# DUF4258 domain-containing protein and a nanobody: questions from one design run

Target, DUF4258 domain-containing protein from Bacteria: MLSSLLKAKSLIHFDFYQDGDSGKRHIAKHNVTLEEINEFFNDSVFFEKQRQDKSFIAYSRLKSGRCLKVIYRKLSKANYFIITAFDLEDLYMIQLLDKEIQ

Starting nanobody, numbered sequentially along the chain: DVQLVESGGGLVQPGGSLRLSCAASGDVFSIKLMGWYRQAPGKQRELVATIFRNGNNAYADSVKGRFTISRDNAKNTVYLQMNSLRPEDTAVYYCNATLDFRSDNSEFYWGQGTLVTVSS

In silico complex, binder last:
């Protein structure tokens, strides 16, 4: 079961884990853009689960129809450090998202 | 398996400095990132700073500009330099090592903690 269904109440800003060789955001390996991350947290409804190291996993479907899984840490209430993000492929999770968001 | 040993905690006056160390042993090659966390009495454990194997790092906003995380790969040791300490920094500080950050089944290892007290 998802921990909670969330929509941000205030604008969230992002820092990103970068690949050492390229200096590019790690999310670029999965063709995930800053615009998609911004939509995910600031313009969508998402589910969030906290892990044992106090990091978070979140899930949402973007307006494009793309379902993402995002792994991040909260540096403050309004600043998130994005470690990675990629396409959500868990069909159960996708069905749950579609049921709860629509 | 990974073992983590923190050291360097103590009593310090406001405005003072401390340097924490976390020595890792065991399967150190598998560690993807390490971090410092802290827990004040009656509060949840919170992230302070993290550092990846490639040197990339991030800080909680409450410590940014005052704390610096660094690593010595030859010693498998991560440090937290804490400057301009405040009473609200008082907590037990824990080191964490993460072997995989992508999976719901990621392996996490914690140290035993080192106490930092900031008091007049």
């Amino acid at each position: 079961m998802l921990s909670s269904l969330l929509k941000a109440k205030s604008l969230i800003h992002f820092d990103f884990y970068q690949d050492g060789d390229s200096g590019k955001r790690h999310i670029a390996k999965h063709n995930v853009t800053l615009e998609e991350i911004n939509e995910f947290f600031n313009d969508s409804v998402f589910f969030e689960k906290q892990r044992q190291d106090k990091s978070f996993i979140a899930y949402s479907r973007l307006k494009s129809g793309r379902c993402l899984k995002v792994i991040y840490r909260k540096l403050s209430k309004a600043n998130y450090f994005i470690i990675t993000a990629f396409d959500l492929e868990d069909l159960y999770m996708i069905q749950l998202l579609d049921k709860e968001i629509q | 398996d990974v073992q983590l040993v923190e050291s360097g905690g103590g009593l310090v006056q406001p405005g003072g400095s401390l340097r924490l160390s976390c020595a890792a042993s065991g399967d150190v090659f598998s560690i993807k990132l390490m971090g410092w966390y802290r827990q004040a009495p009656g509060k949840q454990r919170e992230l302070v700073a993290t550092i990846f194997r490639n040197g990339n790092n991030a800080y909680a906003d409450s410590v940014k500009g005052r704390f610096t995380i660094s690593r010595d790969n030859a010693k498998n040791t991560v440090y937290l330099q804490m400057n301009s300490l405040r009473p609200e920094d008082t907590a037990v500080y824990y080191c964490n090592a993460t072997l995989d950050f992508r999976s719901d089944n990621s392996e996490f290892y914690w140290g035993q903690g080192t106490l930092v007290t900031v008091s007049s």

Every structure and every binding outcome described here is computed; none has been measured in an experiment.

## N56D

What happens when N56, in the binder's CDR2, becomes an aspartate, exchanging a neutral amide for a charged acid of similar size?

Result: Predicted affinity decreases sharply against the parent, meaning the best design so far, which here is the starting design. The parent stays. N56 packs against the target's Y17, and its side chain hydrogen-bonds to the backbone of the target's Q18. With D56 the model finds no pose it trusts, so no new contacts can be read. The added negative charge is the likely problem, since little else changes.

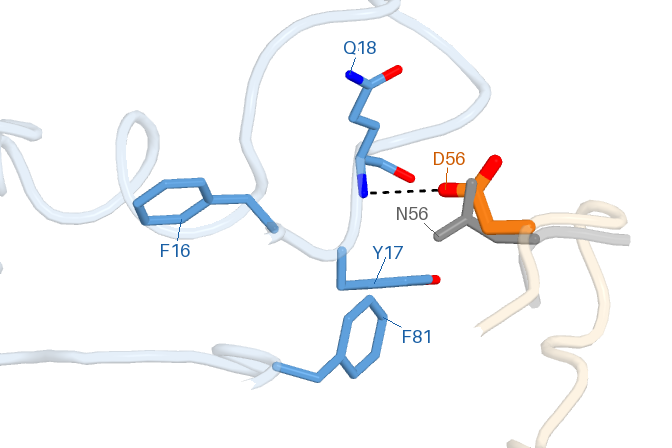
Close-up of N56D with the target's F16, Y17, Q18 and F81; the old side chain is gray, the new one orange and the target's residues blue. The close-ups each come from a single predicted structure, whose polar contacts are dashed; the description keeps to bonds found in a majority of the models.

## T50Q/N56V/S106D

Can three mutations work together, two in CDR2 (T50Q and N56V) and one in CDR3 (S106D)?

Result: The triple variant is less likely to bind, by the model, and the parent is kept. Q50 holds the hydrogen bond that T50 makes to the target's R73. V56 still packs on Y17 but loses the bond to the backbone of Q18, as a nonpolar side chain must. S106 bonds to the target's R51, while D106 makes no lasting contact. Elsewhere, F101 gains packing on Y17 but gives up its backbone bond to R51, and K64 loses its salt bridge with the target's D15. The round cannot say which mutation costs most.

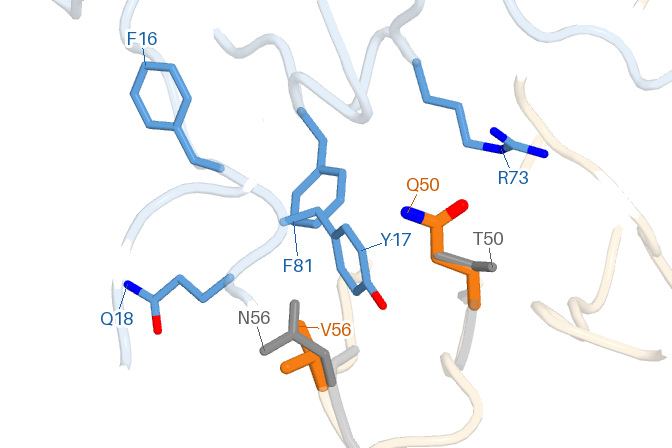
Close-up of N56V and T50Q with the target's F16, Y17, Q18, R73 and F81.

## F101L/D104F/F108L

Three CDR3 positions change at once here: F101 and F108 trade aromatic rings for leucine, and D104 trades its charge for a ring. How does the loop fare?

Result: Predicted affinity drops by a wide margin, so the parent carries on. In the parent, F101 packs on the target's I83 and makes a backbone hydrogen bond to R51, D104 packs on I57 and forms a salt bridge with K69, and F108 packs on R51, Q52 and D53. The variant has no reliable pose. Losing the acid that pairs with K69 probably hurts, though the three mutations are not separated.

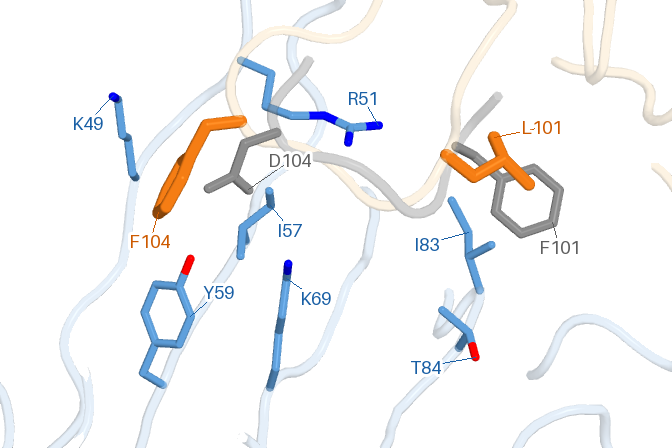
Close-up of D104F and F101L with the target's K49, R51, I57, Y59, K69, I83 and T84.

## S103P

Does a proline suit position 103, in the middle of the binder's CDR3, in place of a small serine?

Result: The mutation makes the design far less likely to bind, by the model, and the parent remains. S103 reaches the target through its backbone, which hydrogen-bonds to R51. With P103 no dependable pose emerges. Proline's side chain closes a ring onto its own backbone, which plausibly disturbs a site where the backbone does the bonding.

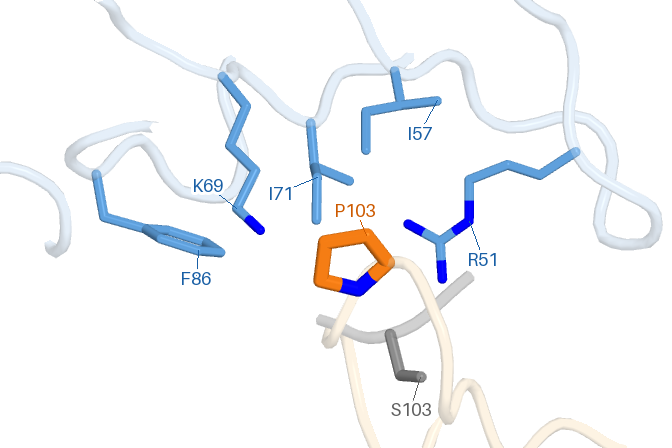
Close-up of S103P with the target's R51, I57, K69, I71 and F86.

## A58P

What does a proline do at position 58, near the end of CDR2, where the binder has a small alanine?

Result: Predicted affinity increases, and this design becomes the new parent. A58 packs on the target's F81 alone, whereas P58 packs on both L75 and F81. Nearby, N54 gains a backbone hydrogen bond to Y17 and a bond to D21, and the side chain of N56 adds a bond to the backbone of F16. Proline's larger nonpolar surface probably suits these two hydrophobic neighbors.

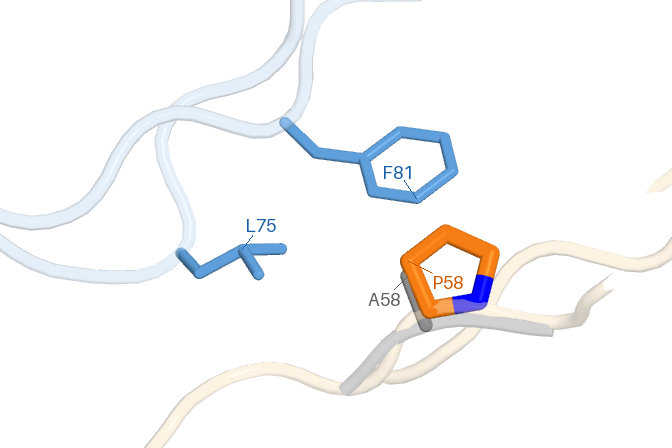
Close-up of A58P with the target's L75 and F81.

## Y59H

Next door, at the binder's Y59 in CDR2, can a smaller and more polar histidine replace the tyrosine?

Result: By the model, the variant is less likely to bind than the parent, which is retained. Neither Y59 nor H59 does more than graze the target's L75. What shifts is N54, which trades its backbone bond to Y17 and its bond to D21 for a bond to Y17, packing on Y17 and a bond to the backbone of Q18. N56 also loses its bond to the backbone of F16. These exchanges go both ways, and the contacts do not fully explain the drop.

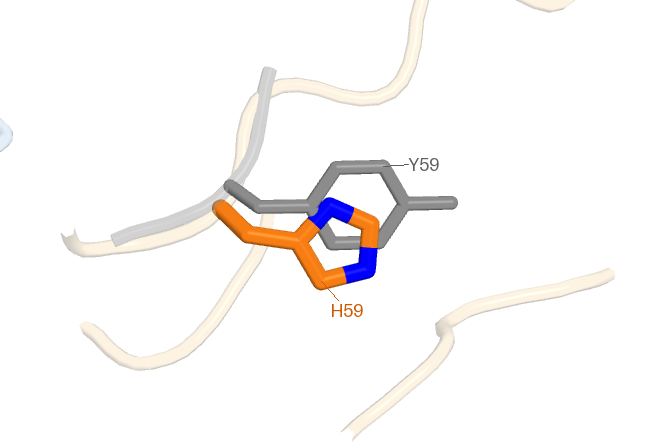
Close-up of Y59H; no target residue is close enough to be drawn.

## N54S/N56Y/D104Y

How does the binder respond when N54S and N56Y alter CDR2 while D104Y alters CDR3?

Result: Predicted affinity falls steeply, and the parent is unchanged. In it, N54 makes a backbone bond to Y17, packs on G20 and bonds to D21. N56 bonds to the backbones of F16 and Q18 and packs on Y17, Q18 and F81. D104 forms a salt bridge with K69 and a hydrogen bond to the target's own Y59. The model offers no trustworthy pose for the variant. Tyrosine cannot replace the charge of D104, a likely part of the loss, but the mutations are not tested apart.

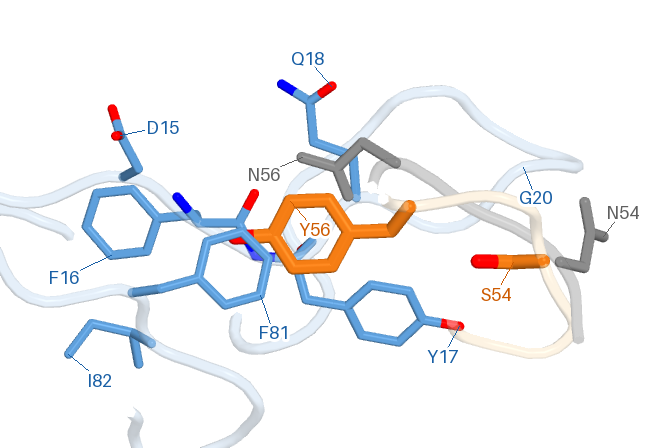
Close-up of N56Y and N54S, the variant laid onto the earlier design's pose, with the target's D15, F16, Y17, Q18, G20, F81 and I82.

## F101I/R102F

Suppose the aromatic ring moves one place along CDR3, with F101 becoming isoleucine and R102 becoming phenylalanine. Is that an even trade?

Result: The pair is far less likely to bind, by the model, so the parent stands. I101 keeps the backbone bond to R51 and the packing on I83, but not the packing on T84. R102 makes a backbone bond to K69 and packs on F86; F102 instead packs on H26, I83 and T84. Farther off, Y37 no longer packs on D53, F52 leaves I83, and N54 loses its bond to D21. These scattered losses may contribute, but they do not clearly account for so large a fall.

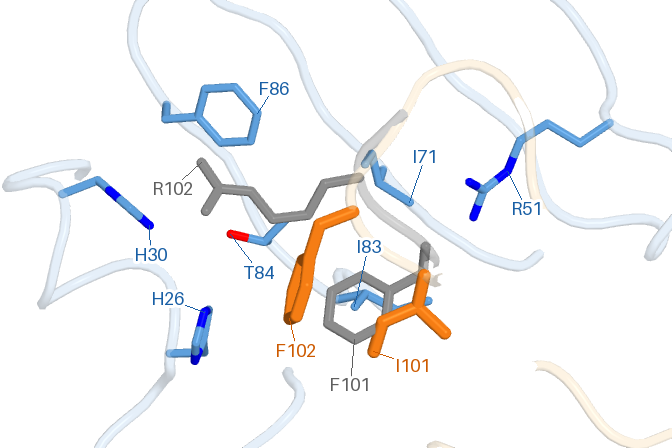
Close-up of R102F and F101I with the target's H26, H30, R51, I71, I83, T84 and F86.

## F52M/P58Y/F101V

Can the binder's hydrophobic contacts be rebuilt with F52M and P58Y in CDR2 and F101V in CDR3?

Result: Predicted affinity decreases by a large amount, and the parent is kept. There, F52 packs on Y17, F81 and I83, P58 on L75 and F81, and F101 on I83 and T84, with a backbone bond to R51. None of this can be followed into the variant, whose pose is unreliable. Three hydrophobic contacts change size or shape together, which may be too much for one surface, but no single mutation can be blamed.

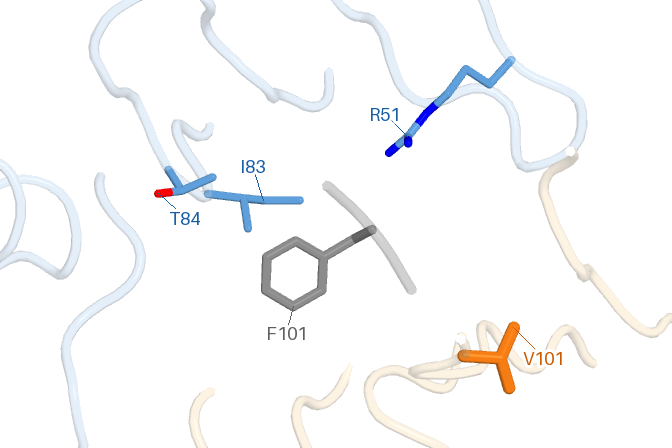
Close-up of F101V, the variant laid onto the earlier design's pose, with the target's R51, I83 and T84.

## R102K

Is one positively charged side chain as good as another at position 102 in CDR3?

Result: Predicted affinity is essentially unchanged, and the parent is not replaced. K102 repeats what R102 does: a backbone hydrogen bond to K69 and packing on F86. The only listed loss is the bond from S106 to R51. Because lysine keeps the charge and much of the length of arginine, the near tie is unsurprising.

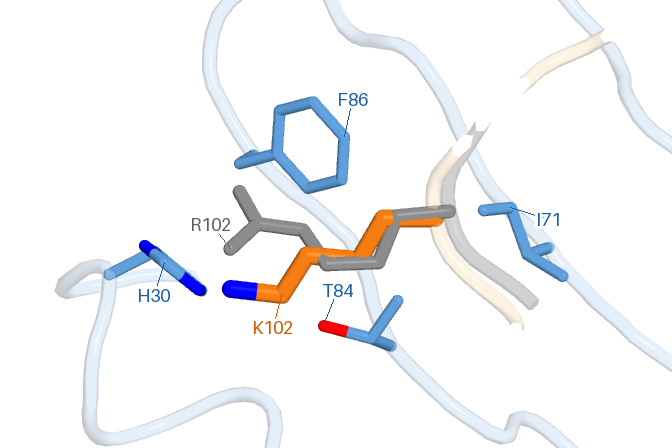
Close-up of R102K with the target's H30, I71, T84 and F86.

## P58G/T98R/S103L

What if CDR2 takes P58G while CDR3 takes both T98R and S103L?

Result: This combination is much less likely to bind, by the model, and the parent holds its place. P58 packs on L75 and F81, T98 hydrogen-bonds to D53, and the backbone of S103 bonds to R51. The variant yields no credible pose. Glycine has no side chain to cover L75 and F81, a probable cost, though the other two mutations may matter as much.

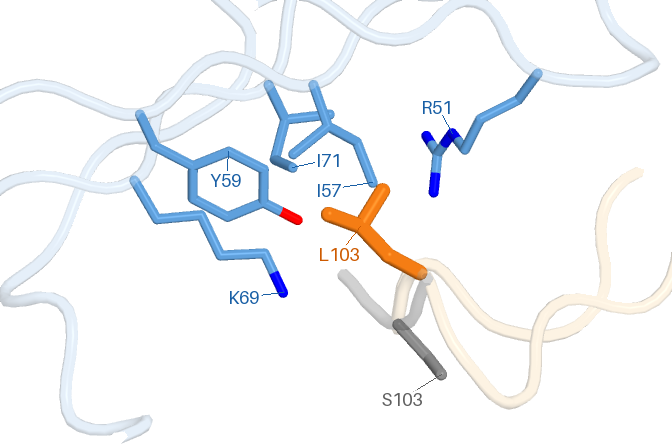
Close-up of S103L, the variant laid onto the earlier design's pose, with the target's R51, I57, Y59, K69 and I71.

## G55Y/P58L/R102F

Would more bulk help, with G55Y and P58L in CDR2 and R102F in CDR3?

Result: Predicted affinity drops heavily, leaving the parent in place. G55 only brushes the target, and Y55 finds no lasting contact at all. L58 keeps F81 but loses L75. F102 gives up the backbone bond to K69 and the packing on F86 to pack on Y17, H26, I83 and T84. F101 gains Y17, S106 a bond to D53, and W110 packing on K54, while Y37 loses both its contacts with D53 and F52 loses I83. Gains and losses are mixed, so the cause stays open.

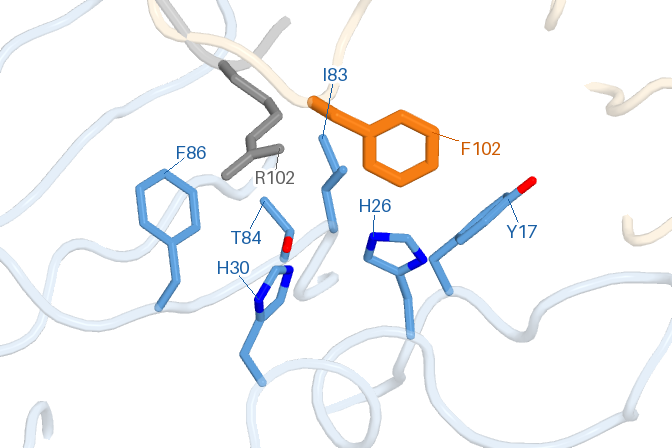
Close-up of R102F with the target's Y17, H26, H30, I83, T84 and F86.

## N56F/Y59S

Do a larger aromatic at position 56 and a smaller serine at 59 suit the binder's CDR2?

Result: By the model, the double variant is far less likely to bind, and the parent continues. N56 bonds to the backbones of F16 and Q18 and packs on Y17, Q18 and F81; Y59 merely grazes L75. No pose for the variant can be relied on. Phenylalanine's side chain cannot hydrogen-bond as the amide does, which probably matters, although Y59S may add to the loss.

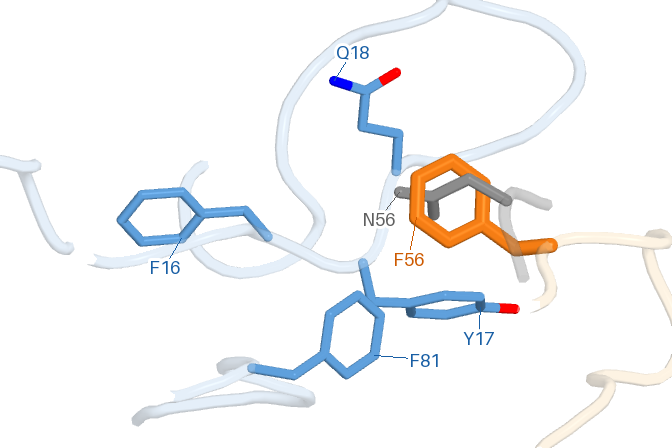
Close-up of N56F with the target's F16, Y17, Q18 and F81.

## P58N

Can position 58 in CDR2 carry a polar asparagine in place of proline?

Result: Predicted affinity falls a long way from this one mutation, and the parent stays. N58 still packs on L75 and F81, just as P58 does. N54 gains a bond to Y17 and packing on it, but loses its backbone bond to Y17, its packing on G20 and its bond to D21. With the direct contacts intact, the polar side chain against two hydrophobic residues is a likely reason, not a proven one.

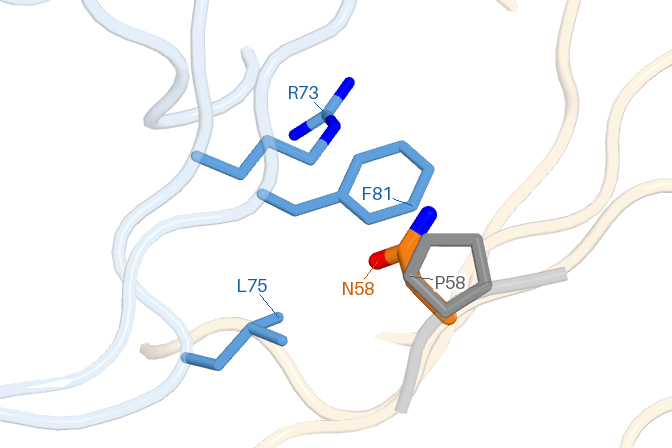
Close-up of P58N with the target's R73, L75 and F81.

## F101I/S106P

What follows when CDR3 takes an isoleucine at position 101 and a proline at 106?

Result: The pair is more likely to bind, by the model, and becomes the new parent. I101 keeps the backbone bond to R51 but loses the packing that F101 has on I83 and T84. S106 hydrogen-bonds to R51, whereas P106 packs on it. W110 gains packing on K54, while Y37 stops packing on D53 and F108 stops packing on R51. The listed contacts do not explain the gain, and it belongs to the pair, not to either mutation.

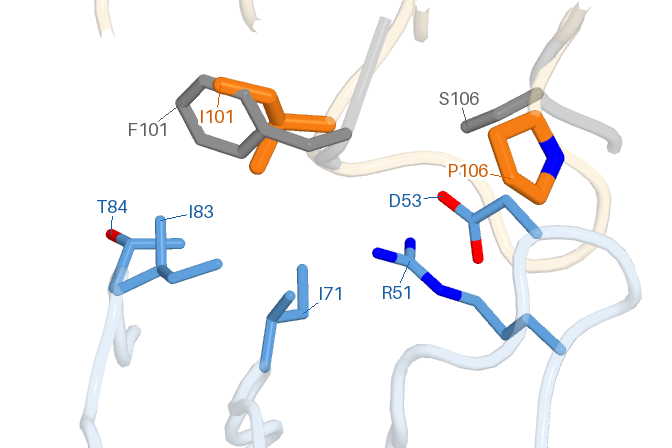
Close-up of F101I and S106P with the target's R51, D53, I71, I83 and T84.

## P58L/Y59W

Can two larger hydrophobic side chains, P58L and Y59W, sit side by side in CDR2?

Result: Predicted affinity decreases, so the parent remains. P58 packs on F81 in this parent, and L58 packs on both L75 and F81. W59, like Y59, scarcely meets L75. T50 gains a bond to R73, and N54 gains a bond to Y17 and packing on it, but loses its backbone bond to Y17, its packing on G20 and its bond to D21. More packing at 58 does not bring a better outcome, and the contacts leave the reason unclear.

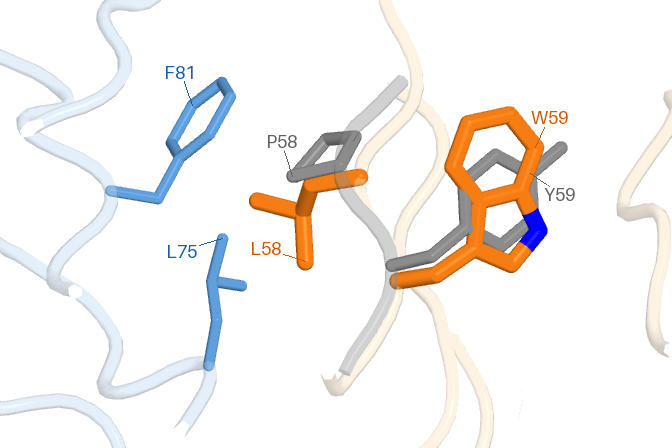
Close-up of P58L and Y59W with the target's L75 and F81.

## P58Y/T98K/S103W

How well does the binder accept P58Y in CDR2 alongside T98K and S103W in CDR3?

Result: The triple variant is far less likely to bind, by the model, and the parent is retained. P58 packs on F81, T98 hydrogen-bonds to D53, and S103 bonds to R51 through its backbone. The variant gives no pose worth trusting. Two large aromatic rings replace much smaller side chains, so crowding is a reasonable suspicion, but nothing here isolates it.

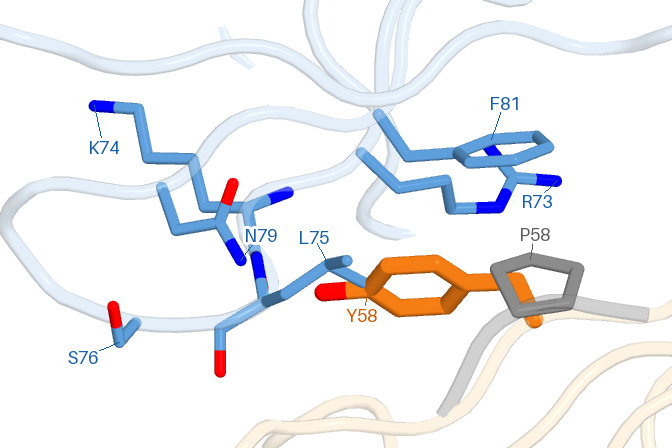
Close-up of P58Y, the variant laid onto the earlier design's pose, with the target's R73, K74, L75, S76, N79 and F81.

## N56Q/T98N/R102F

What comes of lengthening the CDR2 amide with N56Q while CDR3 takes T98N and R102F?

Result: Predicted affinity increases, and the triple variant becomes the new parent. Q56 keeps the bonds to the backbones of F16 and Q18 and the packing on Y17 and Q18, losing only F81. N98 keeps the bond to D53. F102 leaves K69, I71 and F86 to pack on Y17, H26, I83 and T84, and I101 now packs on Y17. N54 swaps its backbone bond to Y17 for packing there and a bond to the backbone of Q18. Y37 loses its bond to the backbone of D53, and L47 its packing on R73. The aromatic F102 beside Y17 and H26 probably helps, yet R102F also appears in losing combinations, so its company seems to matter.

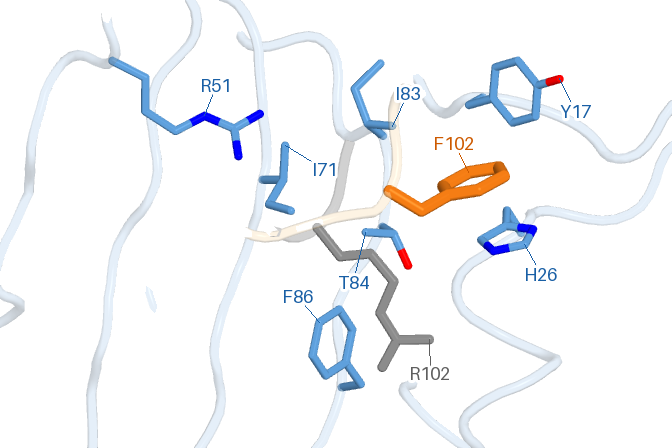
Close-up of R102F with the target's Y17, H26, R51, I71, I83, T84 and F86.

## F29S/E107K

Do F29S in CDR1 and E107K in CDR3 alter the binder's prospects?

Result: Predicted affinity stays about the same, and the parent is kept. Neither position has a lasting contact with the target before or after. L47 regains packing on R73 and P106 gains D53, while I101 loses Y17. With both side chains away from the target, a small effect is what one would expect.

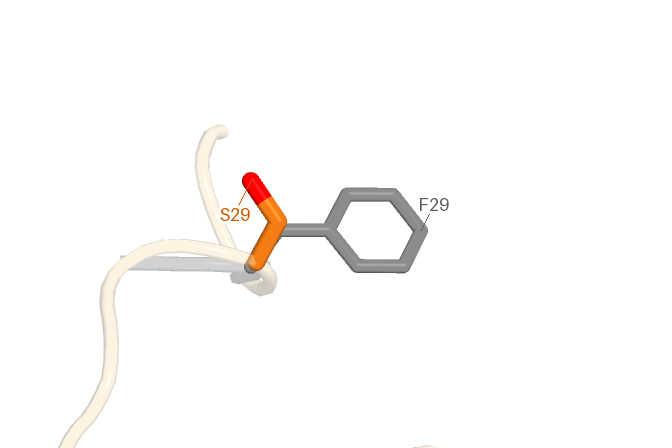
Close-up of F29S; no target residue is close enough to be drawn.

## The final design

The best design is therefore the N56Q/T98N/R102F variant, which also carries A58P, F101I and S106P. By the model, it is far more likely to bind than the starting design.

Final nanobody: DVQLVESGGGLVQPGGSLRLSCAASGDVFSIKLMGWYRQAPGKQRELVATIFRNGQNPYADSVKGRFTISRDNAKNTVYLQMNSLRPEDTAVYYCNANLDIFSDNPEFYWGQGTLVTVSS

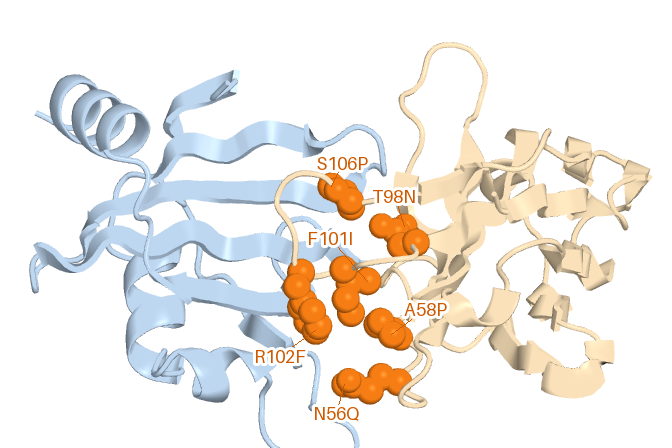
The whole final complex, with the target pale blue, the binder pale orange and the side chains that differ from the start shown as orange spheres.

## What this target wants from a binder

The predictions favor a neutral amide at position 56, where N or Q can bond to the backbones of F16 and Q18. An acid there fails on its own, and V, Y and F appear only in losing combinations. Position 58 favors proline against L75 and F81. Asparagine alone is much worse, and G, L and Y lose in company, so neither extra bulk nor extra packing is a safe guide.

In CDR3, S103 is best left alone: its backbone bonds to R51, proline fails there by itself, and L and W lose alongside other mutations. An acid at 104 suits K69, and both aromatic replacements sit in losing sets. At 98, a neutral polar T or N bonds to D53, while R and K occur only in losing combinations.

Other lessons depend on context. I101 and P106 succeed together, but I101 loses beside F102 in an earlier background. F102 reaches Y17, H26, I83 and T84, and is favored only alongside Q56 and N98, with I101 and P106 already present. F52, packed on Y17, F81 and I83, and N54, bonded to the backbone of Q18, look worth keeping, though neither is tested alone. Y59 deserves caution too, since histidine lowers the prediction despite almost no direct contact.